Reading side chains in a nanobody designed against a DUF1878 family protein

A glutamate stands on one helix of the target, bringing a negative charge to a site otherwise rich in phenylalanine and leucine. The target is a DUF1878 family protein from Bacillaceae, possibly a single domain of it, and the binder is a nanobody. All structures are computed, and each outcome comes from comparing predicted interfaces, with nothing measured.

Target sequence: MDINEVMKRMNKLEYHQKLLLKVIENRNLEFFKLIVEKSLTEREVKDFFRLCEELSMELEEQKAEGFVYFHPLYNKFKYGLHKNLEPKEVVQACLAQGLFSSLMSEFVKYP

Starting nanobody: QVQLQESGGGLVQAGGSLRLSCAASGNVDISERTGWYRQAPGKEREFVAAILSRGGTDYADSVKGRFTISRDNAKNTVYLQMNSLKPEDTAVYYCASDYNLYWGQGTQVTVSS

Here is the predicted structure of the unmutated complex.
Amino acid sequence: MDINEVMKRMNKLEYHQKLLLKVIENRNLEFFKLIVEKSLTEREVKDFFRLCEELSMELEEQKAEGFVYFHPLYNKFKYGLHKNLEPKEVVQACLAQGLFSSLMSEFVKYP
Amino acid sequence: QVQLQESGGGLVQAGGSLRLSCAASGNVDISERTGWYRQAPGKEREFVAAILSRGGTDYADSVKGRFTISRDNAKNTVYLQMNSLKPEDTAVYYCASDYNLYWGQGTQVTVSS
């Protein structure tokens, strides 16, 4: 294991430590609890947040155009997720933590 | 020292307006997702509105069209403009930054009928 790999592992551990301390303080952080359990890095979490922000904007555009069916958007979500994240579990965790509420309220409707 | 400070709460008659402010200090960065949550007596804390890192907004259905969230990066402050207030909006309003990692102490909003 080279020094770059050691530094990446240390950064991930420091990030998880920060998240765990916050989870202890606030029991409504179900998404961050999931991130620690599934061992995602901070970069991977930022990628997830960017995906959800993009999909949230698309949802608003489609609603403004009169769309009422968003299964293709949910497919983009599923295909864009980190391999360690299960779509249904992530949707529930985001709802419990109050993240991307409009988007996840639509996604929870699809199996 | 990491702090989010809410202000602008108070007593207002139904149909009135209030503007809440959430000022961040220290290393807290409101350019990431910052949101407002509220908790009424005997109820669980619920989502109200959020402004995303790229400027998009997300609102609970119960406040859409009445509330507007905005951000001033130069002042490191997020605002919640609340119009057409209803008694059901009575709650303590909390600001949360960095995807709910940091929370303020809350500001009371009371809407009388």
């Amino acid at each position: 294991m080279d020094i770059n790999e050691v530094m990446k592992r240390m950064n991930k551990l420091e990030y998880h430590q920060k998240l765990l301390l916050k989870v202890i303080e606030n029991r409504n952080l179900e998404f961050f609890k999931l991130i620690v359990e599934k061992s995602l890095t901070e970069r991977e979490v930022k990628d997830f947040f960017r995906l959800c922000e993009e999909l949230s904007m698309e949802l608003e555009e489609q609603k403004a155009e009169g769309f009422v069916y968003f299964h293709p958007l949910y497919n983009k979500f599923k295909y864009g997720l980190h391999k360690n994240l299960e779509p249904k579990e992530v949707v529930q965790a985001c709802l419990a933590q109050g993240l991307f509420s409009s988007l996840m309220s639509e996604f929870v409707k699809y199996p | 020292q990491v702090q989010l400070q809410e202000s602008g709460g108070g007593l207002v008659q139904a149909g009135g307006s209030l503007r809440l402010s959430c000022a961040a200090s220290g290393n807290v960065d409101i350019s990431e997702r910052t949101g407002w949550y509220r908790q009424a007596p005997g109820k669980e804390r619920e989502f109200v509105a959020a402004i995303l890192s790229r400027g998009g907004t997300d609102y609970a259905d119960s406040v859409k069209g009445r509330f507007t969230i905005s951000r001033d990066n130069a002042k490191n402050t997020v605002y919640l403009q609340m119009n057409s207030l209803k008694p059901e909006d009575t709650a303590v309003y909390y600001c949360a930054s960095d995807y709910n990692l940091y929370w303020g102490q809350g500001t009371q909003v009371t809407v009388s009928s």

Numbering is sequential along each chain, and substitutions are always in the binder. At the start, the binder's CDR2 meets the helix carrying that glutamate, Glu53, while CDR1 and the framework reach the target's loop around Gly98 and Leu99. CDR3 touches both regions. The starting design is the current lead until a variant displaces it.

The first trial, Tyr99 to Phe, is predicted to impair binding. This CDR3 tyrosine lies against the target's Phe49, Leu99 and Phe100 and hydrogen-bonds to its Glu53. Phenylalanine keeps the ring but lacks the hydroxyl, and the variant cannot be placed reliably on the target, which suggests that the polar tip matters.

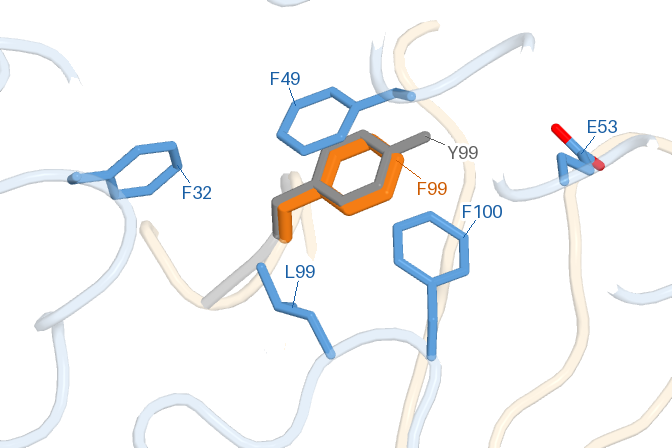
Tyr99 to Phe near the target's Phe49, Glu53 and Phe100, with the old side chain gray, the new one orange and target residues blue. Here and below, any dashes link polar atoms that lie close in one sampled model; a bond that most other predictions lack is treated as absent in the text.

Arg33 to His, in CDR1, is predicted to bind more tightly and becomes the current lead. Histidine gives up arginine's hydrogen bond to the target's Gly98 backbone but still rests on its Leu99, and the binder's Leu52 gains contact with the target's Phe100. A compact ring may suit this nonpolar patch better than a long, charged chain.

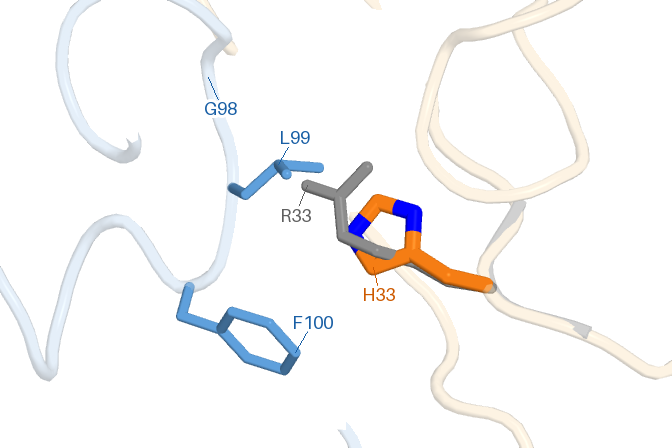
Arg33 to His beside the target's Gly98, Leu99 and Phe100.

Together, His33 to Gly, Thr34 to Ser and Gly56 to Asn are predicted to improve binding, and all are carried forward. Position 33 loses its contact and position 34 has no lasting one, but the new Asn56 in CDR2 settles against the target's Met57, as does the binder's Arg54. Covering that methionine could explain the gain, though no substitution is isolated.

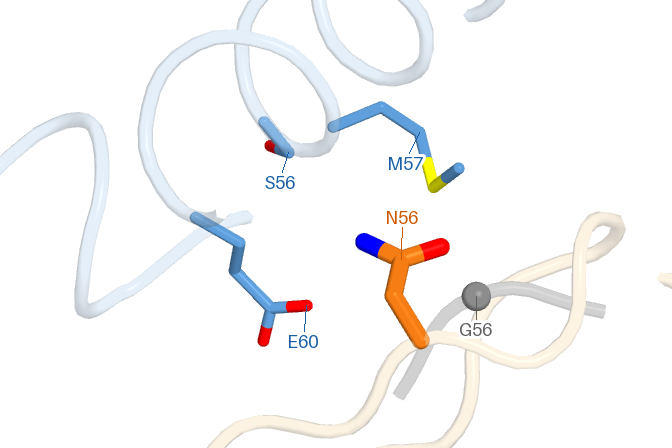
Gly56 to Asn with the target's Ser56, Met57 and Glu60.

Asp29 to Ser with Gly33 to His gives a poorer predicted binder. Position 29 stays off the target, and the histidine only grazes the target's Leu99. Meanwhile the binder's Tyr99 and Asn100 lose their hydrogen bonds to the target's Glu53 and Gln97, respectively, so the cost may lie in a shifted fit.

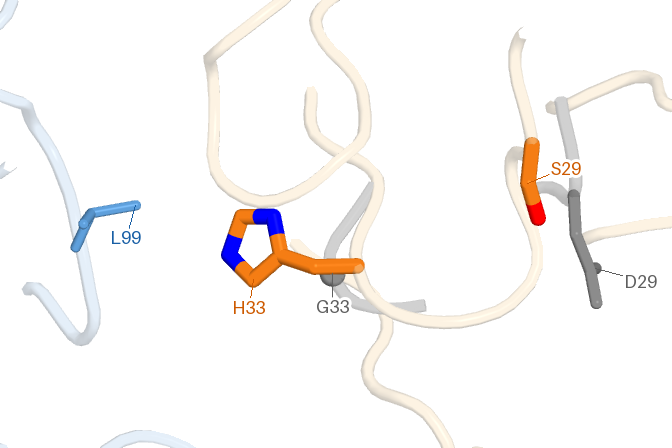
Gly33 to His and Asp29 to Ser, with the target's Leu99.

Combining Leu52 to Met and Asn100 to Pro is predicted to be very harmful. Methionine keeps leucine's contacts with the target's Glu53 and Phe100 and also reaches its Ser56. Proline cannot reproduce asparagine's hydrogen bond to the target's Gln97 and also constrains the CDR3 backbone, making it the likelier, though unproven, cause.

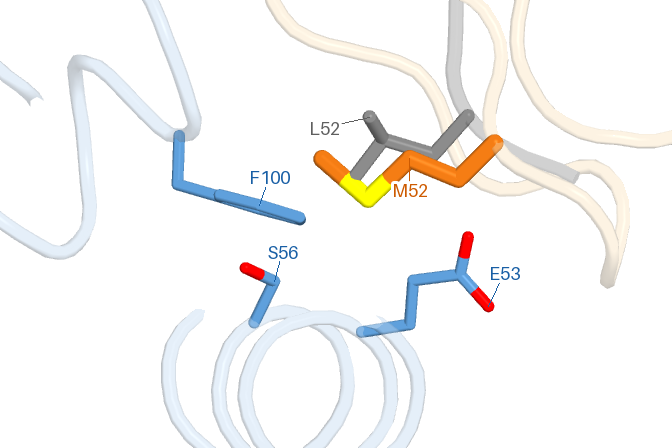
Leu52 to Met among the target's Glu53, Ser56 and Phe100.

With Asp58 to Asn, Tyr99 to Leu and Leu101 to Ile, the design is expected to be a much weaker binder. In the current lead, Asp58 hydrogen-bonds to the target's Ser101 and Ser102, and Leu101 touches its Lys18, Lys22 and Phe32. The variant has no dependable placement to inspect, but losing tyrosine's ring and hydroxyl is a plausible contributor.

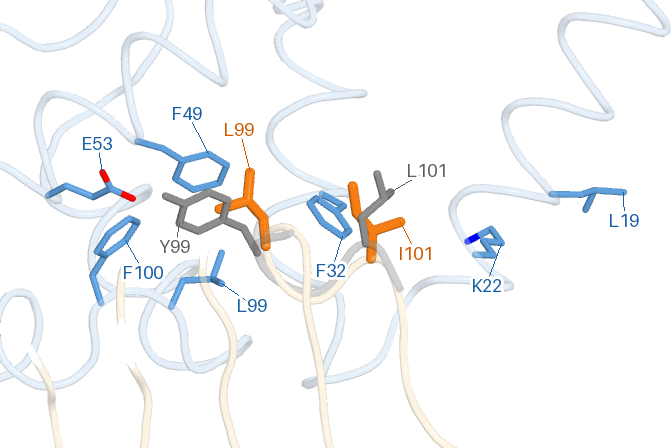
Tyr99 to Leu and Leu101 to Ile near the target's Lys22, Phe32, Phe49 and Glu53.

Glu32 to Gly with Gly33 to His is predicted to be helpful, and this pair enters the current lead. The histidine now sits against the target's Leu99, while the binder's Tyr99 trades contact with that leucine for packing against the target's Glu53. Position 32 makes no lasting contact either way. Since restoring histidine fared differently alongside Ser29, a flexible neighbouring glycine may help it settle.

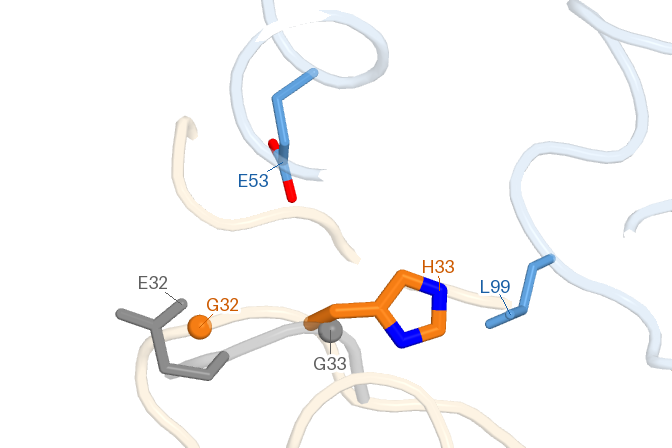
Gly33 to His and Glu32 to Gly, with the target's Glu53 and Leu99.

Asp58 to Ala plus Tyr99 to Gln is predicted to bind far more weakly. Alanine loses the hydrogen bonds to the target's Ser101 and Ser102. Glutamine still touches the target's Phe49 but leaves its Glu53 and Phe100. Either loss could account for the result.

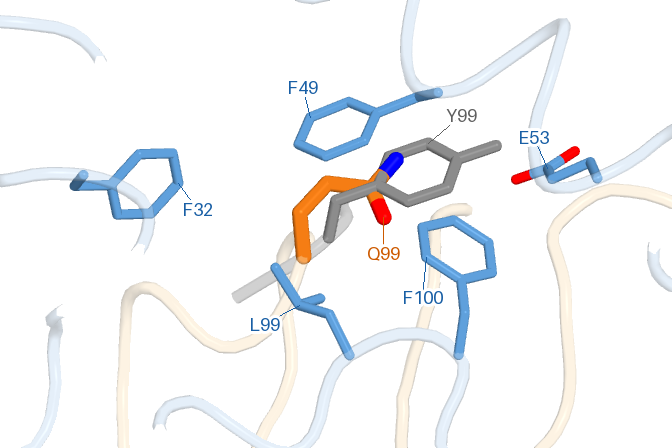
Tyr99 to Gln near the target's Phe49, Glu53 and Phe100.

Pairing Asp29 to Ser with Ser34 to Thr is predicted to be harmless but brings no gain, so the current lead stays. Neither CDR1 position holds a contact with the target before or after.

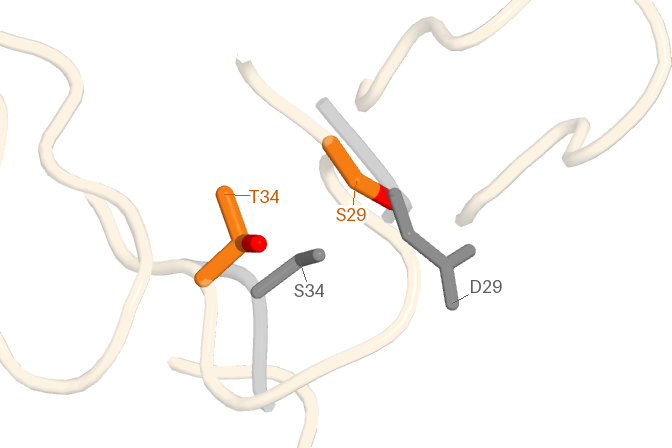
Asp29 to Ser and Ser34 to Thr, with no target residue near enough to draw.

Asn56 to Leu, Tyr99 to Ala and Asn100 to Val together make a much poorer predicted binder. Leucine spreads across the target's Ser56, Met57 and Glu60, but alanine and valine forfeit the side-chain hydrogen bonds to its Glu53 and Gln97. The added nonpolar contact apparently cannot repay those losses.

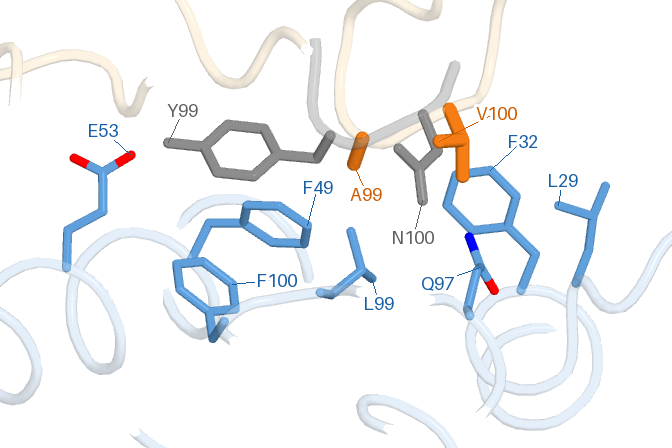
Tyr99 to Ala and Asn100 to Val near the target's Phe32, Phe49, Glu53 and Gln97.

Ser34 to Thr alone leaves predicted binding essentially unchanged and is not kept. Neither side chain engages the target, so the extra methyl group seems to matter little.

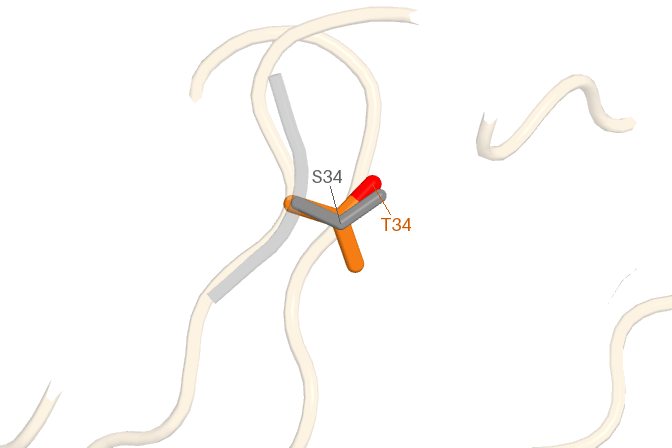
Ser34 to Thr, with no target residue within drawing range.

The trial of Leu52 to Asn, Arg54 to Asn and Asn100 to Phe is predicted to impair binding severely. It removes the leucine that covers the target's Phe100, the arginine that forms a salt bridge with its Glu54, and the amide that bonds to its Gln97. No trustworthy arrangement emerges, and the losses cannot be separated.

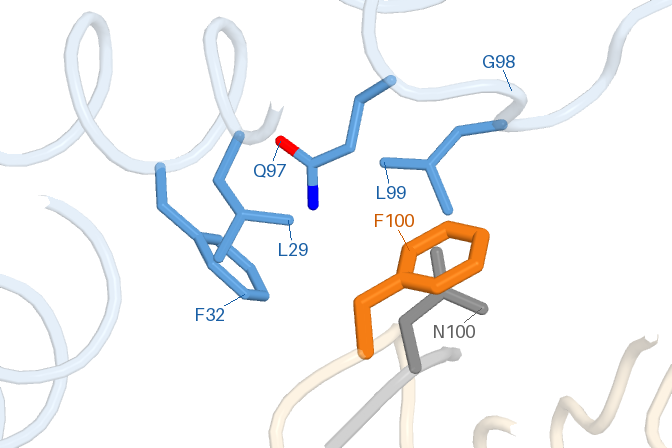
Asn100 to Phe near the target's Phe32, Gln97 and Leu99.

Leu52 to Lys with Arg54 to Trp is expected to give a far weaker binder. Again the complex cannot be modelled with confidence. Lysine would put a charge beside the target's Phe100, and tryptophan cannot form a salt bridge with its Glu54, so both are plausible liabilities.

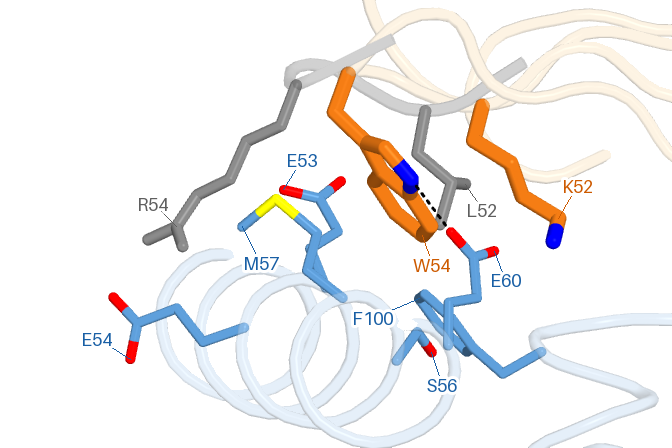
Arg54 to Trp and Leu52 to Lys near the target's Glu53, Glu54, Met57 and Phe100.

A design with Leu52 to Ile, Ser53 to Tyr and Leu101 to His is predicted to bind more weakly. Histidine leans on the target's Phe32, which Leu101 by now only brushes. However, isoleucine misses the target's Phe100, and tyrosine loses serine's hydrogen bonds to its Glu53, so the damage probably lies in CDR2.

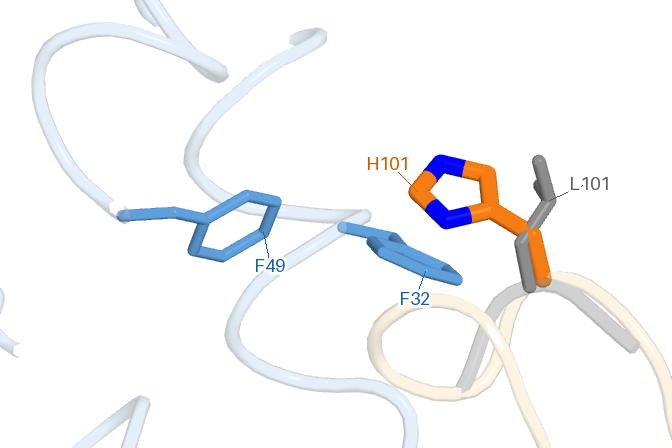
Leu101 to His beside the target's Phe32 and Phe49.

Tyr99 to Pro is predicted to be strongly harmful. Proline touches the target's Phe49 and Leu99 but loses its Glu53 and Phe100. As with the other replacements here, nonpolar contact seems no substitute for a ring bearing a hydroxyl, and proline may also distort the loop.

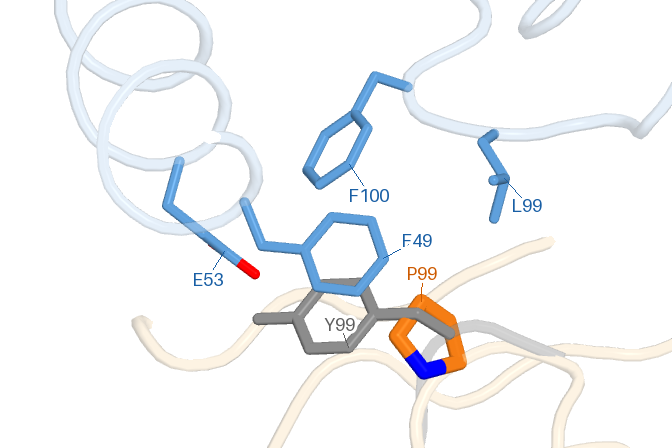
Tyr99 to Pro among the target's Phe49, Glu53, Leu99 and Phe100.

On its own, Ser53 to Tyr yields a poorer predicted binder. The backbone hydrogen bond to the target's Glu53 survives, but the side-chain one disappears, and the binder's Asp58 loses part of its hold on the target's Ser101 and Ser102. Tyrosine's hydroxyl probably sits too far out to do serine's job.

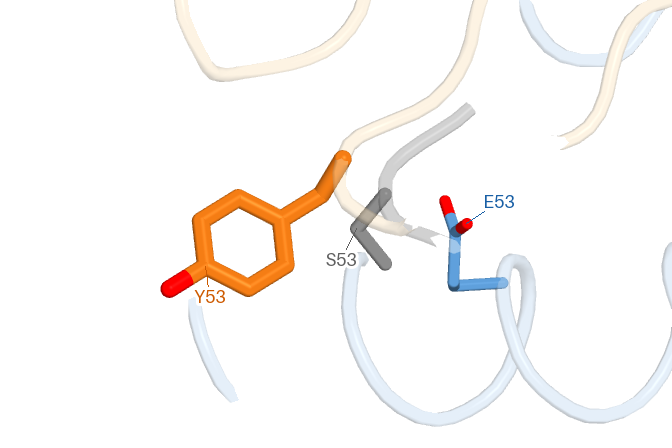
Ser53 to Tyr next to the target's Glu53.

Leu52 to Ile, also alone, is predicted to impair binding. Contact with the target's Phe100 goes, as do the hydrogen bonds from the binder's Ser53 to the target's Glu53. Isoleucine branches closer to the backbone than leucine, which may shorten its reach and unsettle its neighbour.

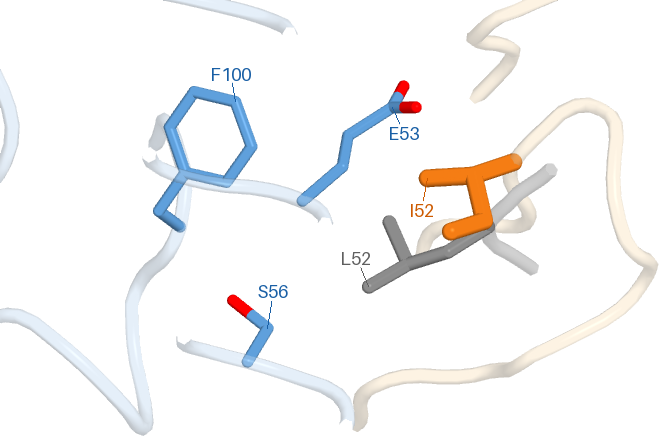
Leu52 to Ile with the target's Glu53, Ser56 and Phe100.

Leu52 to Val with Asn56 to Val is predicted to bind much more weakly. Val56 still meets the target's Met57, but the binder's Arg54 no longer does. Val52 falls short of the target's Phe100, and the binder's Ser53 loses its backbone hydrogen bond, echoing the isoleucine result.

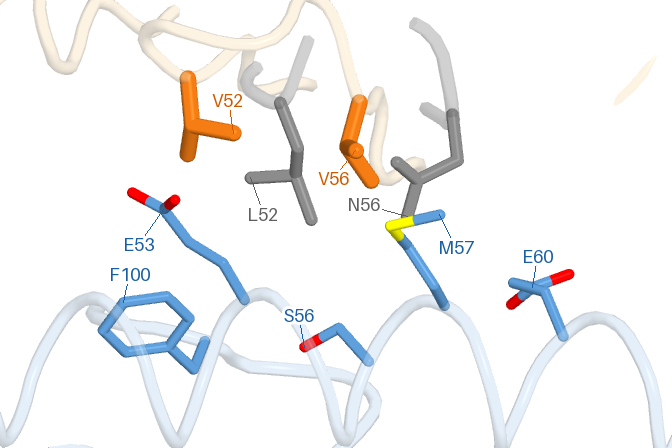
Leu52 to Val and Asn56 to Val near the target's Glu53, Met57 and Phe100.

The best design overall carries Glu32 to Gly, Arg33 to His, Thr34 to Ser and Gly56 to Asn. It is predicted to bind far more tightly than the start, although its modelled interface is only moderately certain.

Final nanobody: QVQLQESGGGLVQAGGSLRLSCAASGNVDISGHSGWYRQAPGKEREFVAAILSRGNTDYADSVKGRFTISRDNAKNTVYLQMNSLKPEDTAVYYCASDYNLYWGQGTQVTVSS

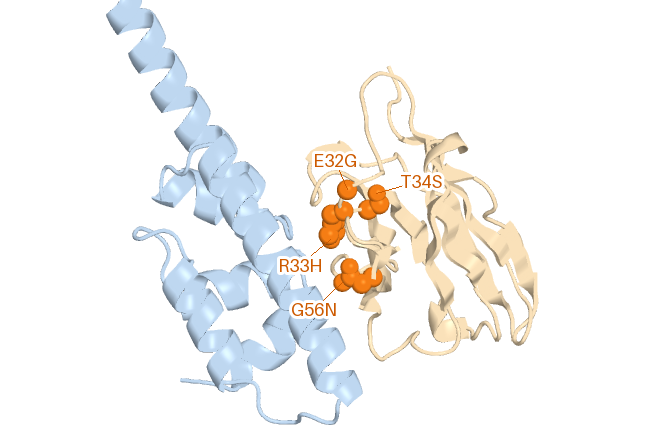
The final complex, with the target pale blue, the binder pale orange and side chains that differ from the start as orange spheres.

Against this target, the predictions favor a binder that surrounds Glu53 with hydrogen-bond donors while covering the nearby phenylalanines. Single substitutions support tyrosine at binder position 99, serine at 53 and leucine at 52. Histidine at 33, with glycine before it, suits the target's Leu99. Evidence from combined substitutions, which is less direct, favors the binder's Arg54 opposite the target's Glu54, Asn56 against Met57, Asp58 at Ser101 and Ser102, and Asn100 at Gln97. Binder positions 29 and 34 appear tolerant of the small changes tried. The predictions argue against removing the tyrosine hydroxyl, bulk at 53, branching close to the backbone at 52, and proline at the CDR3 contact positions 99 and 100.